The target is an Sm domain-containing protein from Candidatus Marsarchaeota.

Target sequence: MKGEKAKVESPTKYIKNALNTQVLVRLKDGSQFVGKLINYDSVMNLILVESKEVDQNGNPQVNLGKVLIRGSNIIFVKVG

Starting antibody Fv, with heavy (HC) and light (LC) chains each numbered sequentially: VH: QITLKESGPTLVKPTQTLTLTCTFSGFSLSTTMFRISWIRQPPGKALEWLASISWSGVKRYNPSLKSRLTVTKDTSKNQVVLTMTNMDPVDTATYYCARTEDGALAYWGQGTLVTVSS VL: DIQMTQSPSSLSTSVGDRVTITCRASQDVLNLLAWYQQKPGKAPKLLIYDATSLQSGVASRFSGSGSGTDFTFTISSLQPEDVATYFCQQHYSSLWTFGQGTKLEIK

Modelled complex:
Amino acid sequence: MKGEKAKVESPTKYIKNALNTQVLVRLKDGSQFVGKLINYDSVMNLILVESKEVDQNGNPQVNLGKVLIRGSNIIFVKVG
Amino acid sequence: QITLKESGPTLVKPTQTLTLTCTFSGFSLSTTMFRISWIRQPPGKALEWLASISWSGVKRYNPSLKSRLTVTKDTSKNQVVLTMTNMDPVDTATYYCARTEDGALAYWGQGTLVTVSS
Amino acid sequence: DIQMTQSPSSLSTSVGDRVTITCRASQDVLNLLAWYQQKPGKAPKLLIYDATSLQSGVASRFSGSGSGTDFTFTISSLQPEDVATYFCQQHYSSLWTFGQGTKLEIK
């Protein structure tokens, strides 16, 4: 049985359009990171560069450089 | 076995500053990517999240209490410290420290009751 | 701020009965919800994380379901040692908030 998919863009296309841009990522434990997204995979593992851990208001606190963020820990990715 | 234990005064007077220490065993703050939260519970009432501090030193505070709270870590002593200024009788509560695991508060200390009265 | 509202506020039932407690979030919290048990004079104990996942070492009679704004916690067959207050907690927002609790007693 074939059905027409809903008119919702896939999460993968959304994140692809964010490549080489700054993103904000919030993890399940409440930590937040900003950095330039340089790679991702189908399970939303992300690689960020020039990354910083930020506080609850988005203010940079700690420079982390290049980080791998596991998709299973992500609450959301804010693009733009 | 991971354990957390709160210590500090059990009685403070209004306007005084409360300092509570959470001491850990079964893991080291110097080698673990931790997040420690402080939570309080007034007698018979709901839990209220106060603050957290992560392994990287980034802090978060309950916005309604931010001006009164400071959380710090001392990795050499395996401790996290909460300071709360200008205590008032409405701040009477049991204070807990807890460690987050995968977004949930998986390990809790036994709690310490702090009474604020003249 | 995301308010967590539990129902009922208290419940009295018999050993062996099925217990159901609900938790409603004022905003969508996805599946980022946990359930805790707190016995008198004791610290909370995590039972369920990610809305439906059973914490290691927790009895299989406990379960959770739901997503978004409506969540349910169930004890399939109440045991005497289950007398406690149960509460939910969301960790979606930057301010973590708890339900007011449901006190469970045995008749």

All structures and binding outcomes here are computational predictions, and none has been measured.

## Variant 1: LC His91

In this binder, LC p.His91Leu reduces predicted binding. In the starting design, this CDR-L3 histidine lies against target Lys28 and hydrogen-bonds to its backbone. The leucine variant cannot be placed reliably on the target, so its contacts are unknown. One possible explanation is that a branched aliphatic group fits against the lysine less well than a flat ring. The starting design remains the incumbent, meaning the best design so far.

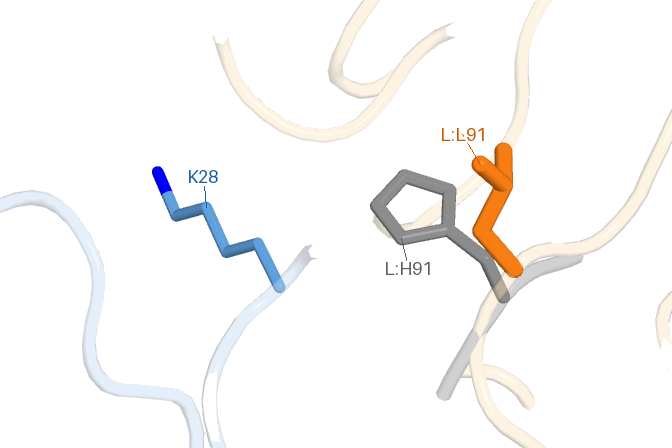
LC p.His91Leu is shown beside target Lys28, with the old side chain in gray, the new one in orange and the target residue in blue. Each close-up shows one of several predicted models, with close polar atoms joined by dashes; some don't hold up in repeat predictions, and the text doesn't count them.

## Variant 2: HC Val58

HC p.Val58Leu makes modelled binding weaker. The CDR-H2 valine nestles against target Glu53, Asp55 and Gln61, whereas the leucine variant has no dependable docked structure. Leucine is also hydrophobic but reaches farther and branches at a different carbon, which suggests that this spot prefers a compact shape. Valine stays.

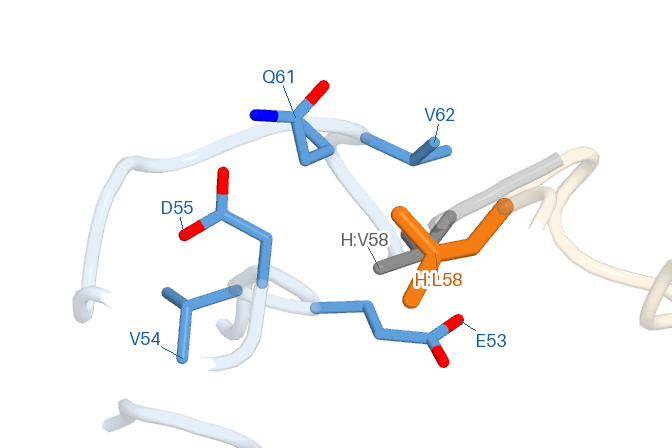
HC p.Val58Leu is shown with target Glu53, Val54, Asp55, Gln61 and Val62.

## Variant 3: HC Arg60 and LC Trp96

Together, HC p.Arg60Tyr and LC p.Trp96Leu compromise predicted affinity for the target. In the incumbent, HC Arg60 rests on target Gly30 and hydrogen-bonds to its backbone, while LC Trp96 lies against the neighboring target Asp29. The pair thus removes a flexible, positively charged donor and a broad ring from the same target loop. The new arrangement is uncertain, and either change could be responsible. Neither is kept.

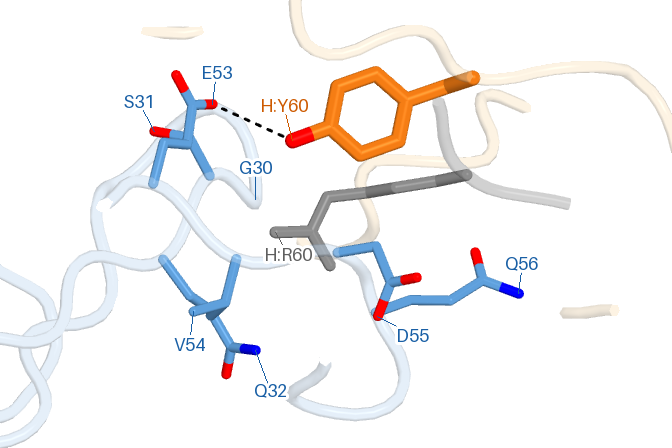
HC p.Arg60Tyr is shown with target Gly30 to Gln32 and Glu53 to Gln56.

## Variant 4: HC Gly103 and LC Trp96

Combining HC p.Gly103Tyr with LC p.Trp96Met is expected to impair binding. HC Gly103, in CDR-H3, only grazes target Lys28 and Asp29, and LC Trp96 sits against that same aspartate. Tyrosine may crowd the loop, or methionine may be a poor substitute for the flat indole. With both changes made at once and no trustworthy model of the complex, these possibilities cannot be separated. The incumbent stands.

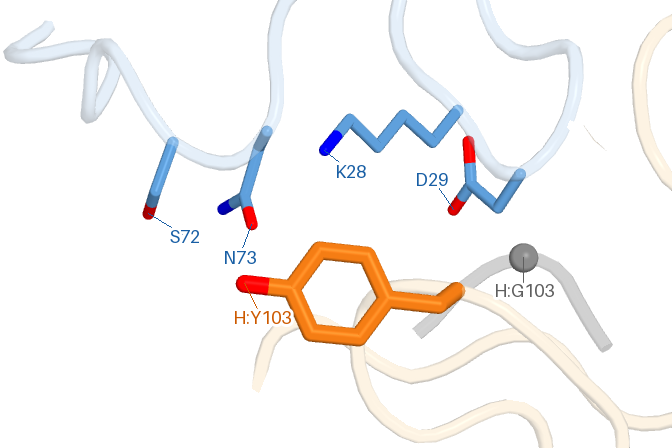
HC p.Gly103Tyr is shown with target Lys28, Asp29, Ser72 and Asn73.

## Variant 5: LC Thr52 and Ser93

In this binder, LC p.Thr52Ser with LC p.Ser93Asp reduces computed binding. LC Thr52, in CDR-L2, has no consistent contact with the target, and LC Ser93, in CDR-L3, merely brushes target Arg26. An aspartate near that arginine could in principle form a salt bridge, but the variant yields no reliable placement. The contacts do not explain the loss, and both changes are dropped.

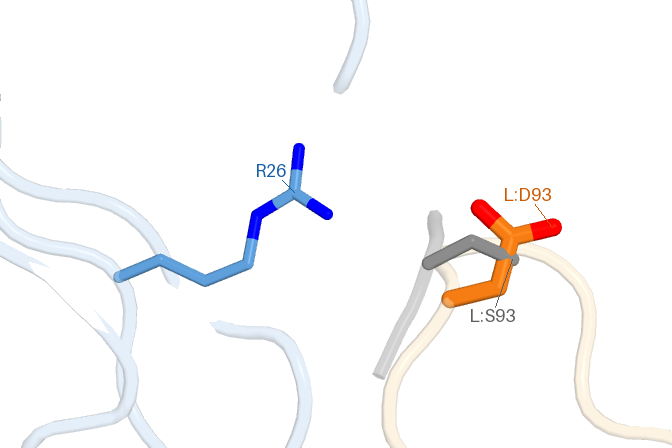
LC p.Ser93Asp is shown beside target Arg26.

## Variant 6: LC His91

LC p.His91Glu makes predicted binding weaker. The histidine meets target Lys28 through packing and a backbone hydrogen bond, while the position of the glutamate is unresolved. As with leucine, the ring is gone, and an opposite charge near the lysine apparently does not make up for it. LC Asp50 already pairs with that lysine, so another acid may add little while being costly to bury. The incumbent is unchanged.

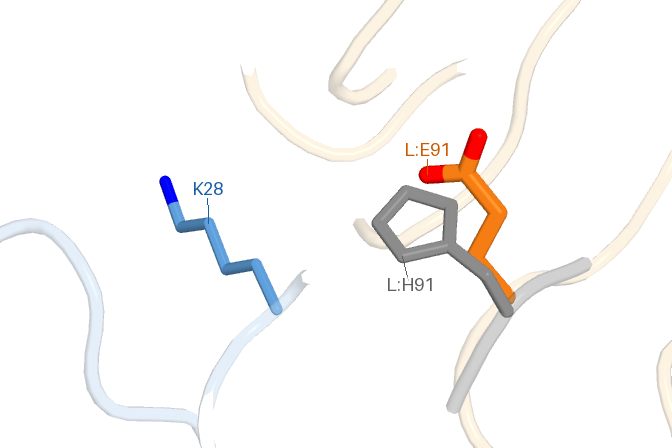
LC p.His91Glu is overlaid on the earlier design's pose beside target Lys28.

## Variant 7: HC Ser56

The HC p.Ser56His change compromises modelled affinity for the target. This CDR-H2 serine hydrogen-bonds to target Glu53, and with histidine no convincing binding geometry emerges. Histidine can also donate a hydrogen bond, but its ring may be too bulky to do so where a small hydroxyl fits. Serine is retained.

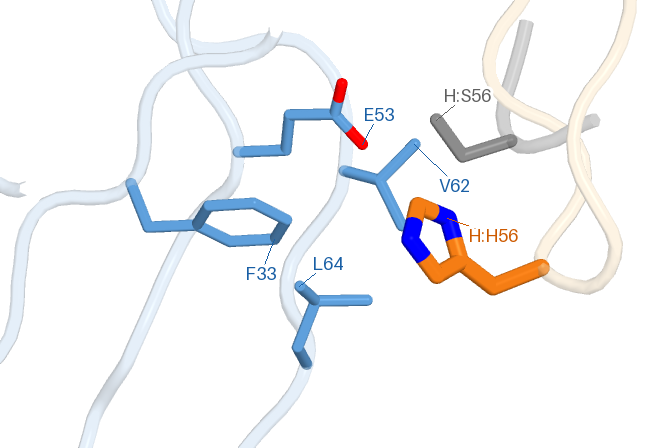
HC p.Ser56His is shown with target Phe33, Glu53, Val62 and Leu64.

## Variant 8: LC Leu30

LC p.Leu30Tyr is expected to make little or no difference to binding. The CDR-L1 leucine makes only glancing contact with target Ile75, and tyrosine finds no lasting partner. Elsewhere, HC Val58 loses its packing against target Asp55, and the HC Tyr61 backbone loses its hydrogen bond to target Gln56. Those contacts appear dispensable in this setting, but the change offers no advantage and is not adopted.

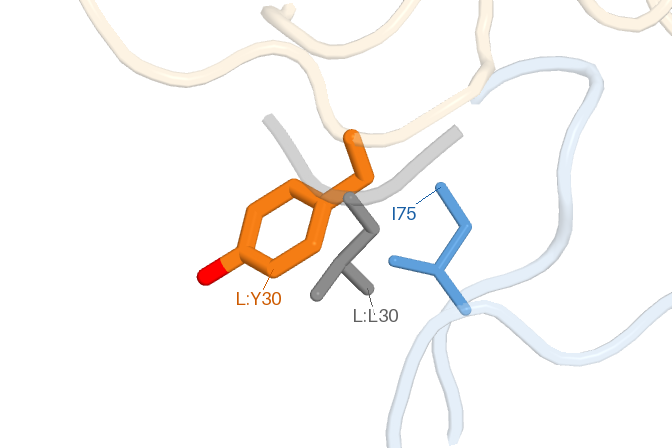
LC p.Leu30Tyr is shown beside target Ile75.

## Variant 9: HC Arg35 and LC Leu30

In this binder, HC p.Arg35Asn with LC p.Leu30Arg greatly boosts predicted binding. HC Arg35, in CDR-H1, forms salt bridges with target Asp29 and Glu53, and also lies against Asp29 and hydrogen-bonds to its backbone. Asparagine keeps only the packing, while HC Ser54 gains a hydrogen bond to target Glu53. On the light chain, Arg30 hydrogen-bonds to the backbone of target Ile75, a residue that leucine scarcely reaches.

The shorter heavy-chain residue may let CDR-H2 settle against the target, and the longer light-chain residue may supply a new anchor. Neither can be credited alone, but the pair shows that a design can give up salt bridges and still improve in the predictions. This variant becomes the incumbent.

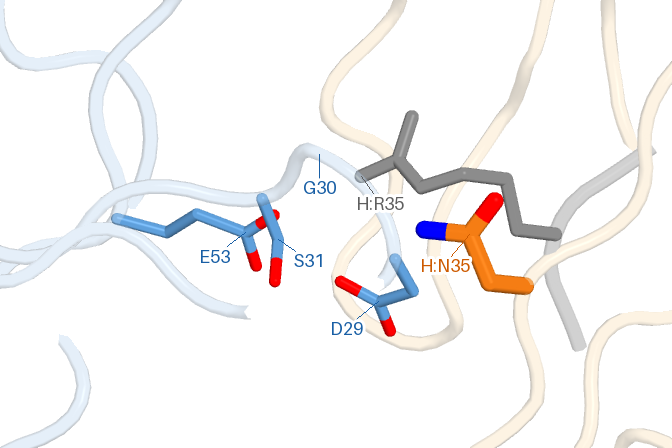
HC p.Arg35Asn is shown with target Asp29, Gly30, Ser31 and Glu53.

## Variant 10: HC Met33

HC p.Met33Arg makes computed binding stronger. The CDR-H1 methionine does not engage the target consistently, and arginine only skims target Leu68. So light a contact does not account for the gain, although a charged side chain may suit an exposed edge better than a hydrophobic one. The change is carried forward.

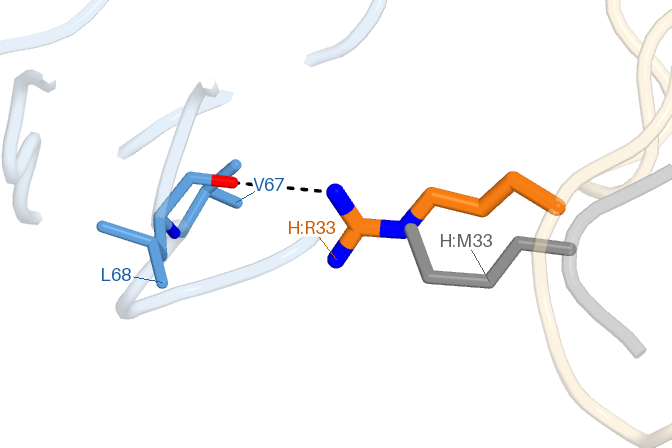
HC p.Met33Arg is shown with target Val67 and Leu68.

## Variant 11: HC Arg60

The HC p.Arg60Gly change severely compromises predicted affinity for the target. In the incumbent, this CDR-H2 arginine hydrogen-bonds to the backbone of target Gly30 and lies against both Gly30 and Gln56. Glycine removes the whole side chain, and the complex can no longer be modelled with confidence. Because the change is made alone, it points to an important role for the arginine, though added backbone flexibility may also contribute. Arginine stays.

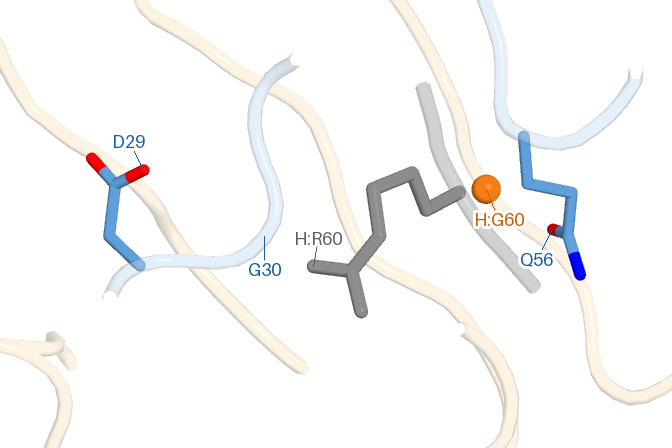
HC p.Arg60Gly is shown with target Asp29, Gly30 and Gln56.

## Variant 12: HC Thr100 and LC Tyr92

HC p.Thr100Ser with LC p.Tyr92Leu is expected to impair binding greatly. HC Thr100, in CDR-H3, presses against target Asp29, whereas serine, lacking the methyl group, hardly reaches it. LC Leu92 preserves the tyrosine's backbone hydrogen bond to target Arg26 but loses its packing against target Ile75. HC Arg60 gains a hydrogen bond to the backbone of target Asp29, which evidently does not compensate. Thinner packing is a plausible cause, but the loss cannot be assigned to either site. Both changes are discarded.

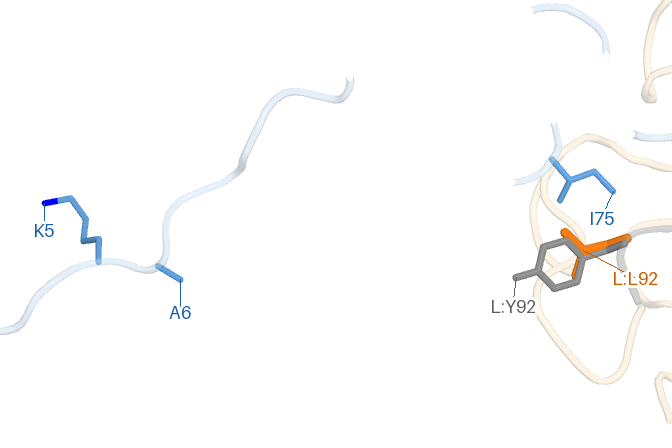
LC p.Tyr92Leu is shown with target Lys5, Ala6 and Ile75.

## Variant 13: LC His91

In this binder, LC p.His91Tyr boosts modelled binding. Tyrosine still lies against target Lys28 but gives up the histidine's hydrogen bond to that residue's backbone. Meanwhile, HC Arg60 gains a hydrogen bond to the backbone of target Asp29. Taken with the leucine and glutamate results, which come from the starting background, this suggests that an aromatic face against the lysine matters more than the original hydrogen bond. The tyrosine joins the incumbent.

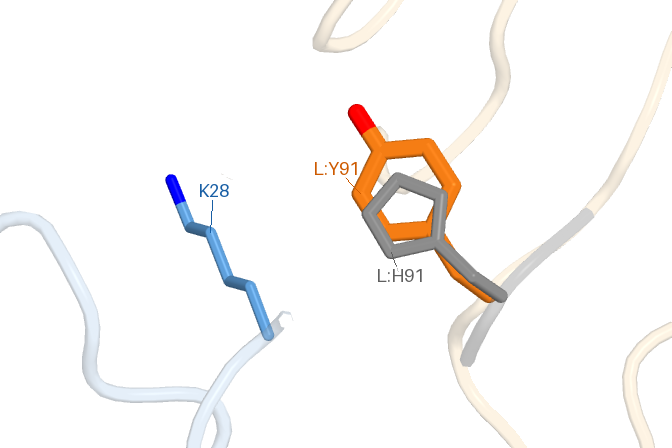
LC p.His91Tyr is shown beside target Lys28.

## Variant 14: LC Ser94

LC p.Ser94Asp leaves predicted binding about the same. The CDR-L3 serine sits at the fringe of target Arg26 and Gln56, while aspartate packs against Gln56 and hydrogen-bonds to it. However, HC Arg60 loses its bond to the backbone of target Asp29. The gain and loss may offset each other, or the new contact may only repay the cost of stripping water from a carboxylate. The incumbent keeps serine.

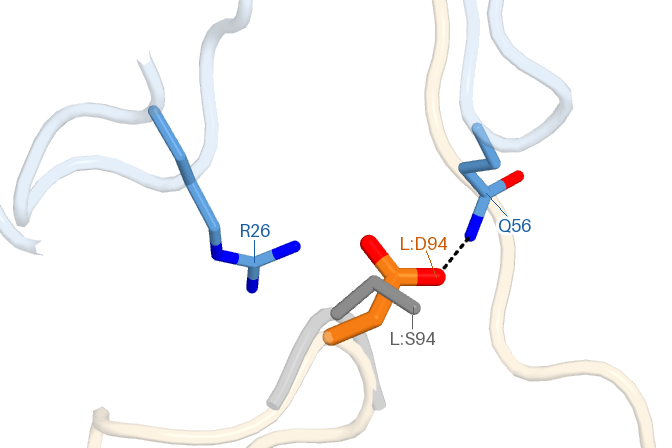
LC p.Ser94Asp is shown with target Arg26 and Gln56.

## Variant 15: LC Asp50

The LC p.Asp50Arg change sharply compromises computed affinity for the target. This CDR-L2 aspartate forms a salt bridge with target Lys28, and the arginine variant has no well-defined bound arrangement. The likely cause is charge reversal, which removes the lysine's partner and puts a larger, repelling group in its place. Aspartate is retained.

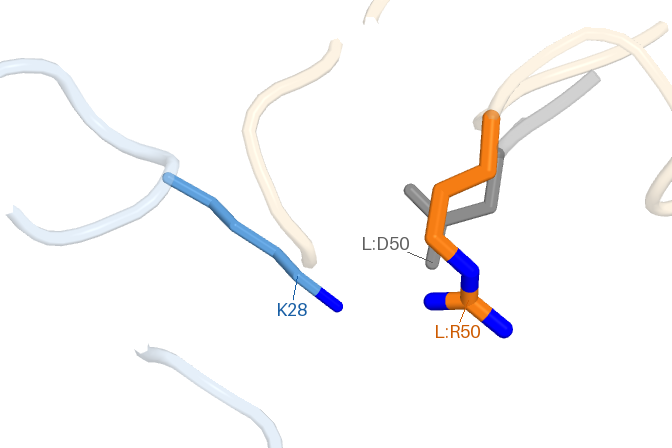
LC p.Asp50Arg is shown beside target Lys28.

## Variant 16: LC Tyr92 and Ser94

LC p.Tyr92Asp with LC p.Ser94Asp is expected to make little difference to binding. LC Asp92 loses the tyrosine's backbone hydrogen bond to target Arg26 and its packing against target Ile75, keeping only faint contact with each. LC Asp94 again packs against target Gln56 and hydrogen-bonds to it, and LC Arg30 trades its bond to the backbone of target Ile75 for packing on that residue.

These shifts may balance out. They also suggest that LC Tyr92 is replaceable in some settings, a further reason not to blame variant 12 on the missing ring alone. Neither change is adopted.

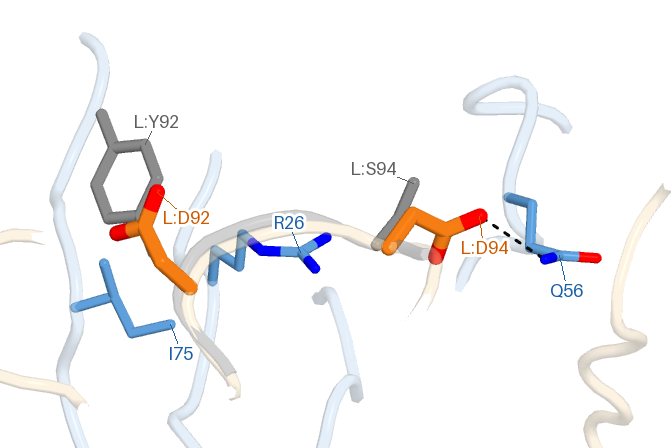
LC p.Tyr92Asp and LC p.Ser94Asp are shown with target Arg26, Gln56 and Ile75.

## The resulting design

The best design overall is variant 13, which carries HC p.Met33Arg, HC p.Arg35Asn, LC p.Leu30Arg and LC p.His91Tyr. Its predicted binding is far better than that of the starting design, and its interface is modelled with moderate confidence.

Final sequence: VH: QITLKESGPTLVKPTQTLTLTCTFSGFSLSTTRFNISWIRQPPGKALEWLASISWSGVKRYNPSLKSRLTVTKDTSKNQVVLTMTNMDPVDTATYYCARTEDGALAYWGQGTLVTVSS VL: DIQMTQSPSSLSTSVGDRVTITCRASQDVRNLLAWYQQKPGKAPKLLIYDATSLQSGVASRFSGSGSGTDFTFTISSLQPEDVATYFCQQYYSSLWTFGQGTKLEIK

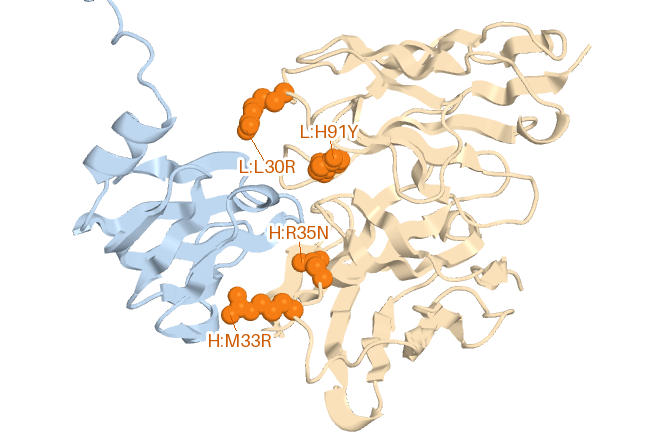
The whole final complex is shown with the target in pale blue, the binder in pale orange and the side chains that differ from the start as orange spheres.

## What the target wants from a binder

The predictions favor a binder that closely surrounds the target segment from Lys28 to Gly30. Target Lys28 is best served by an acid at LC position 50 and an aromatic ring at LC position 91, where tyrosine leads the residues tried. Target Asp29 is cradled by HC Asn35, HC Thr100 and LC Trp96 without a salt bridge, although none of these positions is tested alone. HC position 60 favors arginine, a long hydrogen-bond donor that reaches the segment's backbone and also lies against target Gln56.

Around target Glu53 and Val62, the models favor compact side chains: the hydroxyls of HC Ser54 and Ser56 for hydrogen bonding, and HC Val58 for packing, with HC Trp55 covering target Leu64 alongside. Target Ile75 is met by LC Arg30, Leu32 and Tyr92. LC Arg30 is best kept together with HC Asn35, since their benefit is seen only as a pair, and HC Arg33 is favored without a clear structural reason.

The predictions argue against a positive charge at LC position 50, leucine or glutamate at LC position 91, extra bulk at HC positions 56 and 58, and removal of the HC Arg60 side chain. The paired changes also call for caution in shrinking LC Trp96 or HC Thr100, or enlarging HC Gly103. No variant that adds aspartate at LC positions 92 to 94 improves predicted binding, even when a new hydrogen bond appears.